# Side-chain swaps in a nanobody against a Sphingobium enzyme

The target was a putative quinol monooxygenase from Sphingobium.

Target sequence: MIARHYIIHARQGEEKSVKAGLVELVELARSTPGCRGIDLLHDLDNGCRFFFLETWESVEAHKSAVNPDASALLARLIPLFDGRPEAAYCGKVSTA

Starting nanobody, numbered sequentially along the chain: DVQLVESGGGLVQPGGSLRLSCAASGRSVSKYTMGWFRQAPGKEREFVVAIFRDGAKSDAVSLEGRFTISRDNAKNTVYLQINSLRPEDTAVYYCASSIYTDYFLVLDEDNYEYWGQGTLVTVSS

A model of the two together, with the target as the first chain:
């Protein structure tokens, strides 16, 4: 079990659209084979900033994932982002 | 060994159109994310458009849909169609390829492992 963490900034004025699109993306993407769950968090101090927190069986499961509906939605959302998302693959330290 | 070779750049008039090509070897263009970036004089390299391995496409909103990516699997080539050219489109255009299907990072040039040499497009003033 690993985490794939994204930090996403919406372009100013697109916060509501990005939020709504990311909510829809969670619903489409969580059924992807190898995905164990997704949490979407909204920064309480920065209305443009979101955390998209995925749990996957493995790094390879994430890299091999195919979900056309999710990728089509995400392709429409990316132009609304302010710059590139930050990303990391993470292991749980407290459960080693 | 993955190689990407761009071609089709040149001098064009404002309002014109141009098609750039990116011939790939060592990698099937249908199996990987392929993208186009550009770098104008004095500017940072910026995302233009990409096609994901499952066929979905994403483009930069600031380019107003004037840039279209396509691929020809038989020729193992991706294309960039540029319409309604403007002087601000003057740049070196780069083709890039990514092994990963990480759709969130399509704008991030650091996630593209292979790059072409670039082809210069000049839009006359």
């Amino acid at each position: 079990m690993i985490a794939r963490h994204y930090i996403i900034h919406a372009r100013q004025g697109e916060e509501k659209s990005v939020k709504a699109g990311l909510v829809e993306l969670v619903e489409l993407a969580r059924s992807t084979p190898g995905c164990r769950g997704i949490d979407l968090l909204h920064d309480l101090d920065n209305g443009c900033r979101f955390f998209f927190l995925e749990t996957w069986e493995s790094v390879e499961a994430h890299k091999s994932a195919v979900n056309p509906d999710a990728s089509a939605l995400l392709a429409r959302l990316i132009p609304l982002f302010d710059g590139r998302p930050e990303a990391a693959y993470c292991g749980k330290v407290s459960t080693a | 060994d993955v190689q990407l070779v761009e071609s089709g750049g040149g001098l064009v008039q404002p309002g014109g159109s141009l098609r750039l090509s990116c011939a790939a070897s060592g990698r099937s263009v249908s199996k990987y994310t392929m993208g186009w970036f550009r770098q104008a004089p004095g500017k940072e390299r910026e995302f233009v458009v990409a096609i994901f391995r499952d066929g979905a496409k994403s483009d930069a909103v600031s380019l107003e849909g004037r840039f279209t990516i396509s691929r020809d699997n038989a020729k193992n080539t991706v294309y960039l169609q540029i319409n309604s050219l403007r002087p601000e489109d003057t740049a070196v255009y780069y083709c890039a390829s990514s092994i990963y299907t990480d759709y969130f990072l399509v704008l991030d040039e650091d996630n593209y492992e292979y790059w072409g040499q670039g082809t210069l497009v000049t839009v006359s003033s």

All structures and binding effects described here were computed, and none was measured.

## Step 1: D59H and D102G

Together, D59H in CDR2 and D102G in CDR3 underperformed in silico and were dropped. Binder D59 had only grazed target P79, whereas D102 had formed a salt bridge with target R4 and a hydrogen bond with Y6. Glycine can make neither side-chain bond, a plausible cause, but the variant could not be placed reliably and neither swap was isolated.

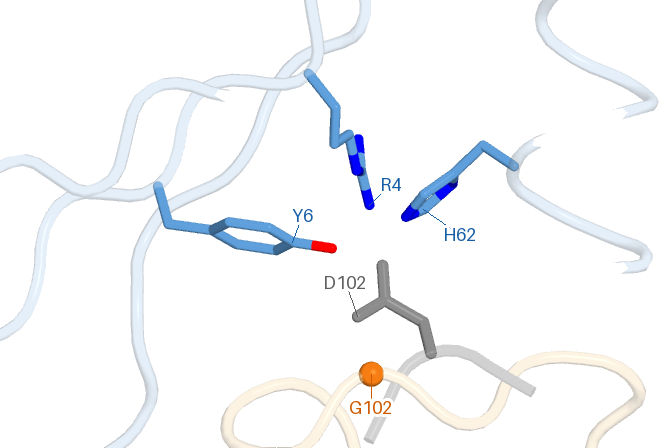
D102G laid onto the earlier pose near target R4, Y6 and H62, with the old side chain gray, the new orange and target residues blue. Throughout, dashed lines are the polar contacts of just the one model drawn; only those that persist from model to model count as bonds in the text.

## Step 2: S58F

S58F in CDR2 was predicted to be neutral and was not kept. The serine had hydrogen-bonded to the backbone of target A75, while phenylalanine lay against L74, A75 and I78. Broader nonpolar contact on this helix may have offset the lost bond.

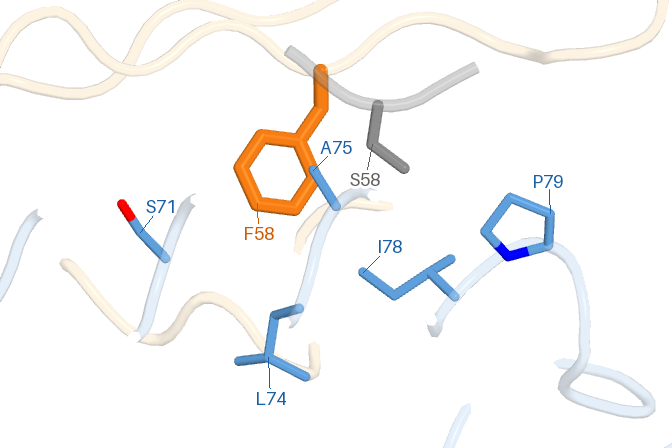
S58F beside target L74, A75 and I78.

## Step 3: D59N and L107A

Pairing D59N with L107A in CDR3 left the modelled interaction about as strong, and the parent sequence stayed. Asparagine grazed target P79 just as aspartate had. Alanine lost the leucine's contact with target I78, which suggested that this contact was dispensable here.

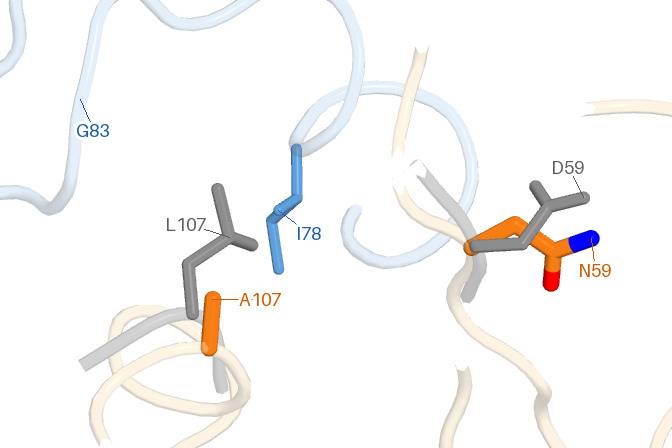
L107A and D59N, with target I78 and G83.

## Step 4: Y100S and F104W

The CDR3 swaps Y100S and F104W were predicted to be beneficial and entered the parent sequence. Serine gave up the tyrosine's hydrogen bond and packing with target K63. Tryptophan kept the phenylalanine's contacts with target Y6, I8, L25, F52, L74 and F81 and reached L22, although both it and binder L105 lost touch with P85. The larger ring may have filled this hydrophobic pocket better, but either swap could have supplied the gain.

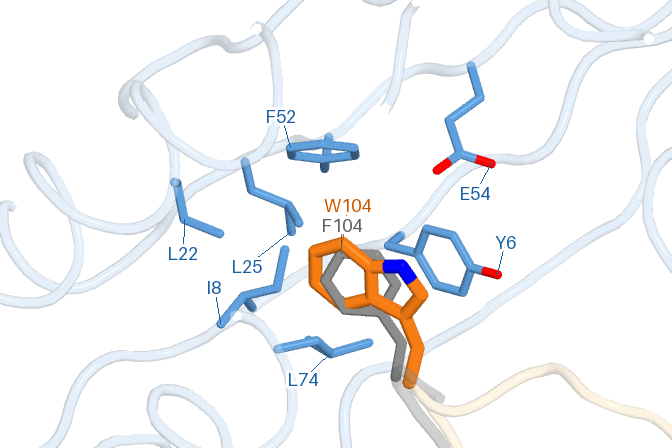
F104W among target Y6, I8, L22, L25, F52 and L74.

## Step 5: D54Y

By the score, D54Y in CDR2 was level with the parent sequence, which was retained. A hydrogen bond to target S71 gave way to ring packing against V66 and P68, and binder A56 gained contact with target A72. The exchange appeared roughly even.

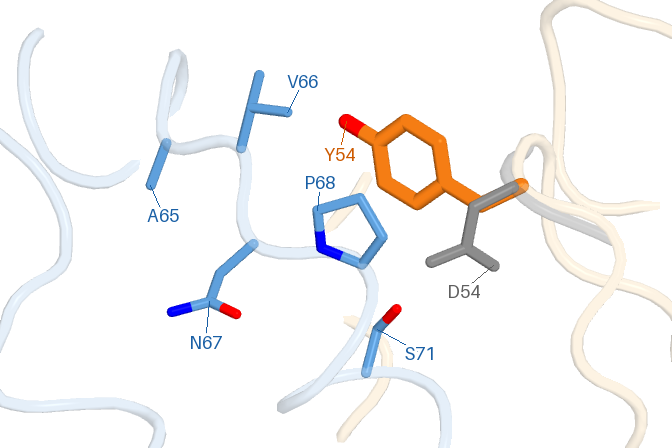
D54Y near target V66, P68 and S71.

## Step 6: Y103P

Y103P in CDR3 was predicted to be strongly deleterious and was discarded. The tyrosine had rested on target S71, but the variant had no dependable pose to compare. Proline restricts the backbone and might have disturbed the loop in this sequence, though no contacts could confirm that.

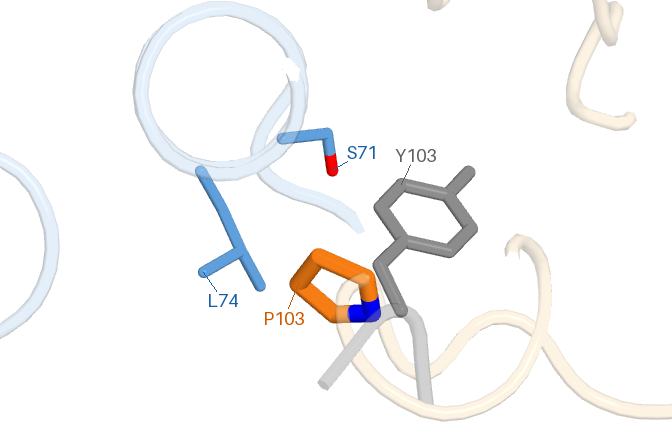
Y103P with target S71 and L74.

## Step 7: T33M and R53V

With T33M in CDR1 and R53V in CDR2, the design outperformed the parent sequence in silico and replaced it. Neither residue at binder position 33 touched the target consistently. The arginine had skimmed target S64, A65 and V66, and valine made no lasting contact. The contacts did not explain the gain or assign it to either swap.

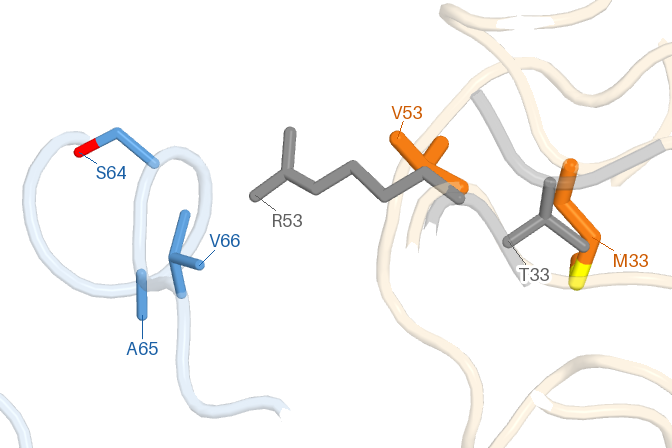
R53V and T33M, with target S64, A65 and V66.

## Step 8: K57Y and L107G

The modelled interaction got weaker with K57Y in CDR2 and L107G, so both were dropped. Binder position 57 only brushed target A75 before and after. L107 had leaned on target I78 and R84, whereas glycine scarcely reached R84. Since alanine had been tolerated earlier, glycine's flexibility or the accompanying tyrosine may have mattered more than the lost packing.

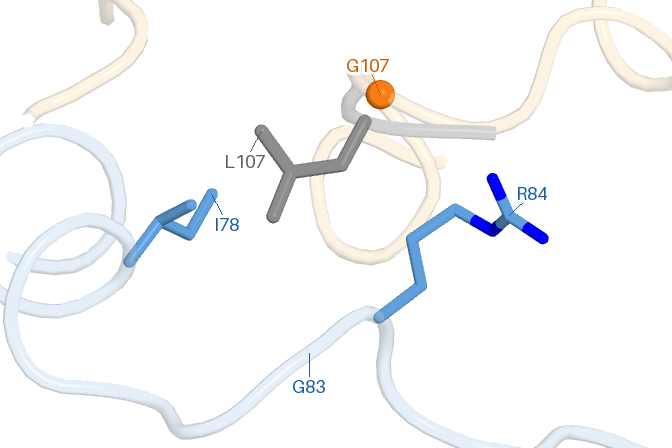
L107G near target I78, G83 and R84.

## Step 9: W104I

W104I was inferior by the score and was rejected. Isoleucine still met target Y6, I8, L74 and P85 but lost L22, L25, F52 and F81, while binder L105 gained target A87. This lone swap suggested that the pocket needed bulk and reach as well as hydrophobicity.

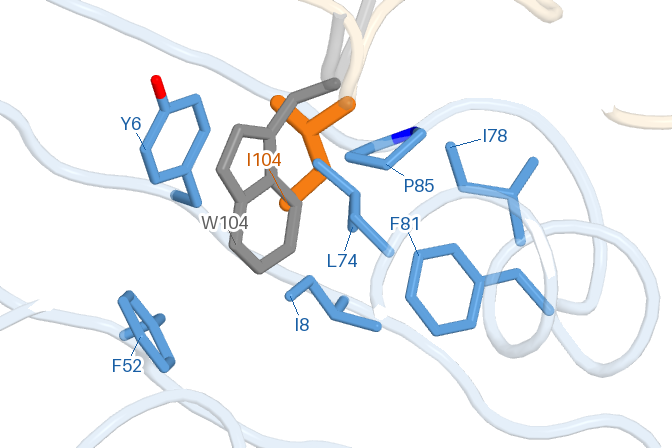
W104I amid target Y6, I8, F52, L74, F81 and P85.

## Step 10: D59L

D59L made no appreciable difference in silico and was not adopted. Leucine, like aspartate, only skirted target P79, so charge and polarity seemed to matter little at this peripheral position.

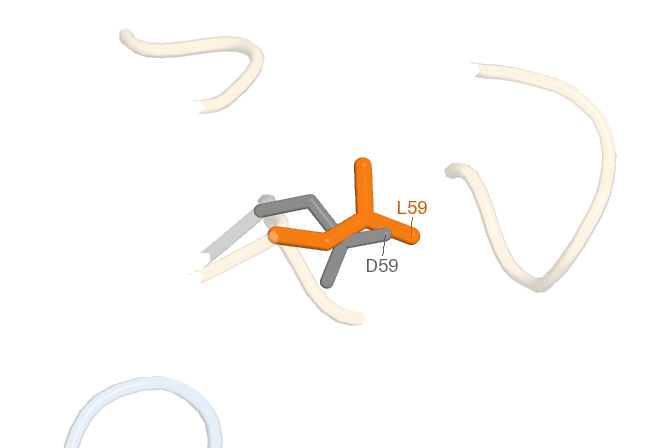
D59L, with no target residue close enough to be drawn.

## Step 11: S58N

S58N underperformed in silico, leaving the parent sequence in place. Asparagine kept the hydrogen bond to the backbone of target A75 but packed against I78 instead of A75, and binder F52 lost contact with target S71. The bond alone was apparently insufficient. Because phenylalanine had been tolerated, the amide's shape or polarity was a likelier problem than its size.

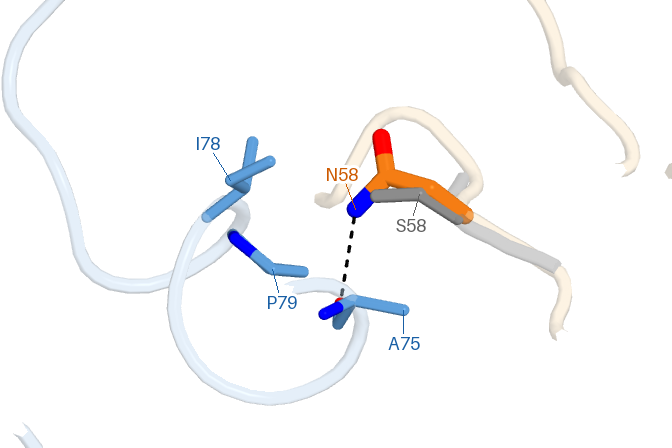
S58N beside target A75, I78 and P79.

## Step 12: W104L and L107R

W104L with L107R was predicted to be deleterious and was not carried forward. Within the target's pocket, leucine reached only Y6, L74 and F81. Arginine packed on target I78 and bonded to its backbone but left R84. Binder S100 and T101 gained contacts around target K63 and A65, while S58 let go of A75. An underfilled pocket would agree with step 9, though the arginine may have contributed.

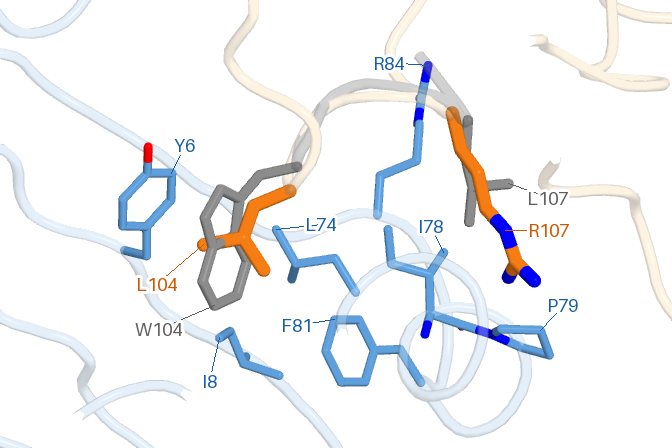
W104L and L107R, with target Y6, L74, I78, F81 and R84.

## Step 13: Y103T and L107T

Y103T and L107T together weakened the modelled interaction and were set aside. Binder position 103 moved from target S71 to L74, and T107 kept only a faint touch on I78 and R84. Binder F52 and D54 also lost their hold on target S71. This loosening along the helix may explain the result, without singling out either swap.

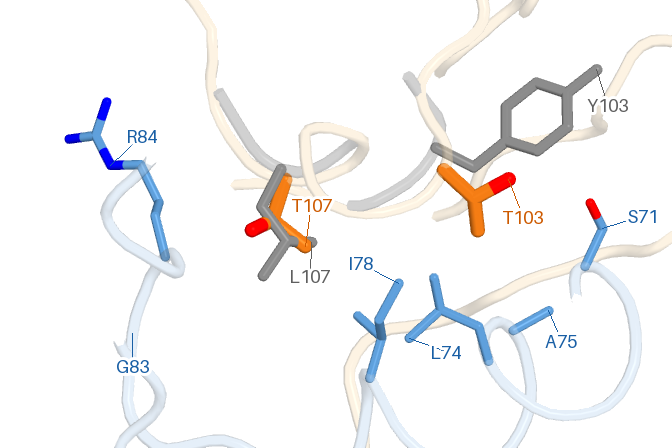
Y103T and L107T near target S71, L74, I78 and R84.

## Step 14: D102N

By the score, D102N was inferior to the parent sequence and was rejected. The neutral amide lost the salt bridge to target R4 and the hydrogen bond to Y6, and the pose shifted. Binder residues 100 to 102 made new contacts along target H62 to A65, while D54 and S58 lost their hydrogen bonds to target S71 and A75. Asparagine is close to aspartate in size, so the negative charge probably helped anchor the earlier pose.

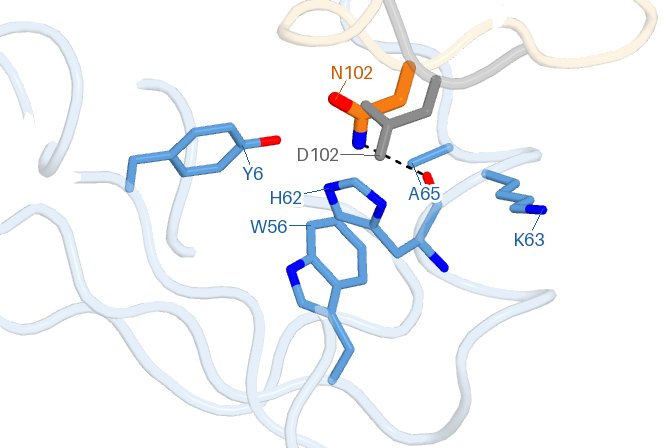
D102N, with the old binder laid onto the new pose, near target Y6, H62, K63 and A65.

## Step 15: S58K and L107K

The pair S58K and L107K underperformed by a wide margin in silico and was dropped. The old residues had contacted target A75, I78 and R84, but the variant's placement was too uncertain to read. Lysines may suit this partly nonpolar, partly positive surface poorly, although that remained conjecture.

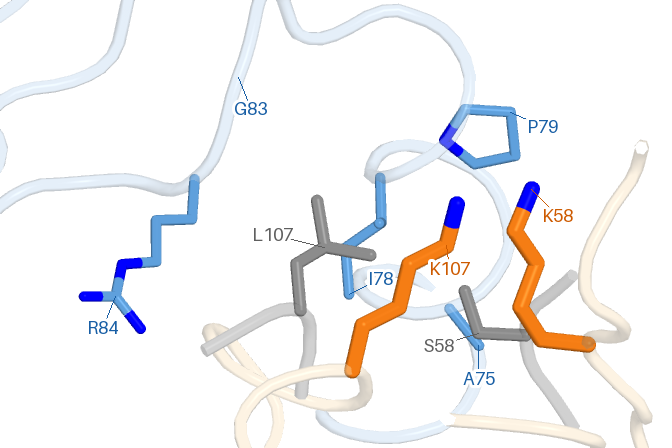
S58K and L107K, with target A75, I78 and R84.

## Step 16: Y103P

Applied to the current parent sequence, Y103P was predicted to be strongly beneficial and was kept. The tyrosine had rested on target S71, while proline only brushed S71, L74 and I78. Binder F52 lost target S71, and W104 lost target L22, so added contact did not explain the gain. Proline may have held CDR3 in a favorable shape. Yet the same swap had fared far worse in step 6, when only T33M and R53V were missing, so its effect may depend on that background or reflect unstable predictions.

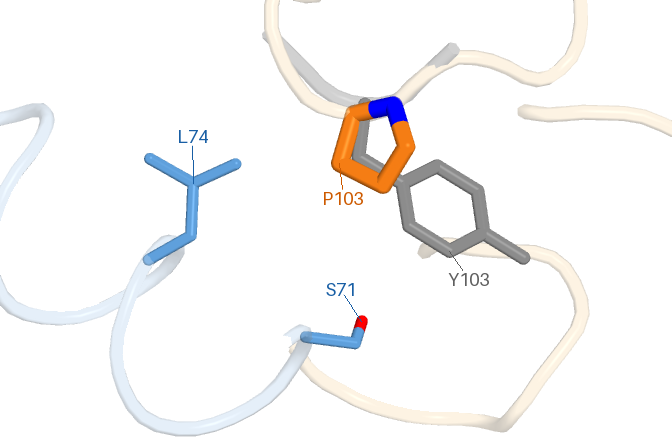
Y103P with target S71 and L74.

## Step 17: Y32S and E113D

The modelled interaction became much weaker with Y32S in CDR1 and E113D in CDR3, and neither was kept. Neither position held a lasting target contact before or after, and binder P103 even gained packing on target L74. The contacts did not account for the loss, which might have come from poorer support for the loops.

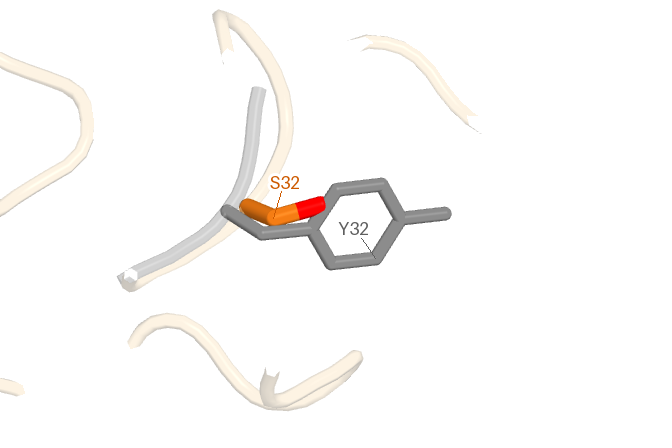
Y32S, with no target residue close enough to be drawn.

## Step 18: A56I and L105M

A56I in CDR2 with L105M in CDR3 was predicted to be neutral, so the parent sequence stood. Isoleucine packed against target P68, S71 and A72, and methionine against A87, where the old residues had made only glancing contact. Binder F52 and D54 gained target S71 and P68, respectively, but F52 and S58 lost target A75. Gains and losses seemed to cancel.

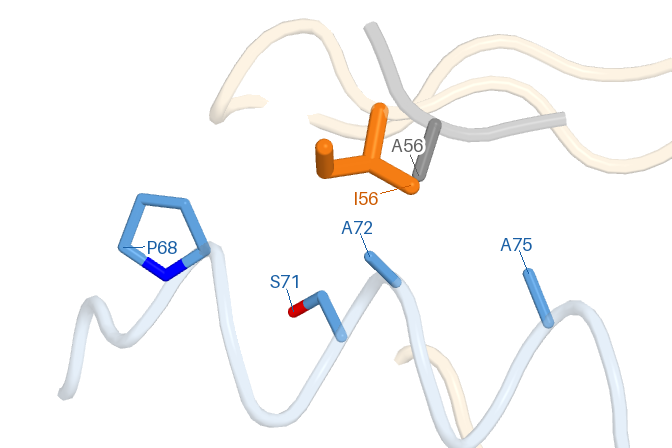
A56I beside target P68, S71 and A72.

## What the predictions favor

The best design came from step 16 and carried T33M, R53V, Y100S, Y103P and F104W. It far outperformed the start in silico, with a confidently modelled interface.

Final sequence: DVQLVESGGGLVQPGGSLRLSCAASGRSVSKYMMGWFRQAPGKEREFVVAIFVDGAKSDAVSLEGRFTISRDNAKNTVYLQINSLRPEDTAVYYCASSISTDPWLVLDEDNYEYWGQGTLVTVSS

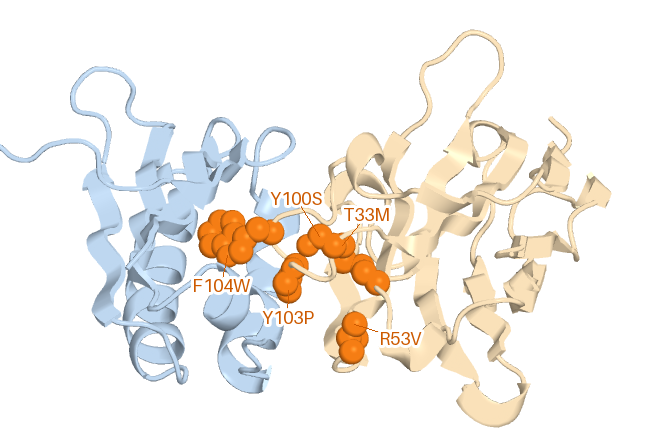
The final complex, with the target pale blue, the binder pale orange and side chains that differ from the start as orange spheres.

The predictions favored a large aromatic at binder position 104, filling the pocket of target Y6, I8, L25, F52, L74, F81 and P85, and an aspartate at 102, facing target R4 and Y6. Binder D108 formed another salt bridge with target R84, and V106 and L107 covered target I78, although D108 and V106 were never varied and L107 never alone.

Along the target's helix, binder D54 bonded to S71, binder F52 and S58 met A75, and binder V61 rested on P79. Aromatics were tolerated at 54 and 58 without predicted gain. Proline at 103 was favored only with M33 and V53 present.

The predictions argued against smaller aliphatic residues at 104, removing the charge at 102, asparagine at 58, paired lysines at 58 and 107, and combining Y32S with E113D, even though those last two positions made no steady contact with the target.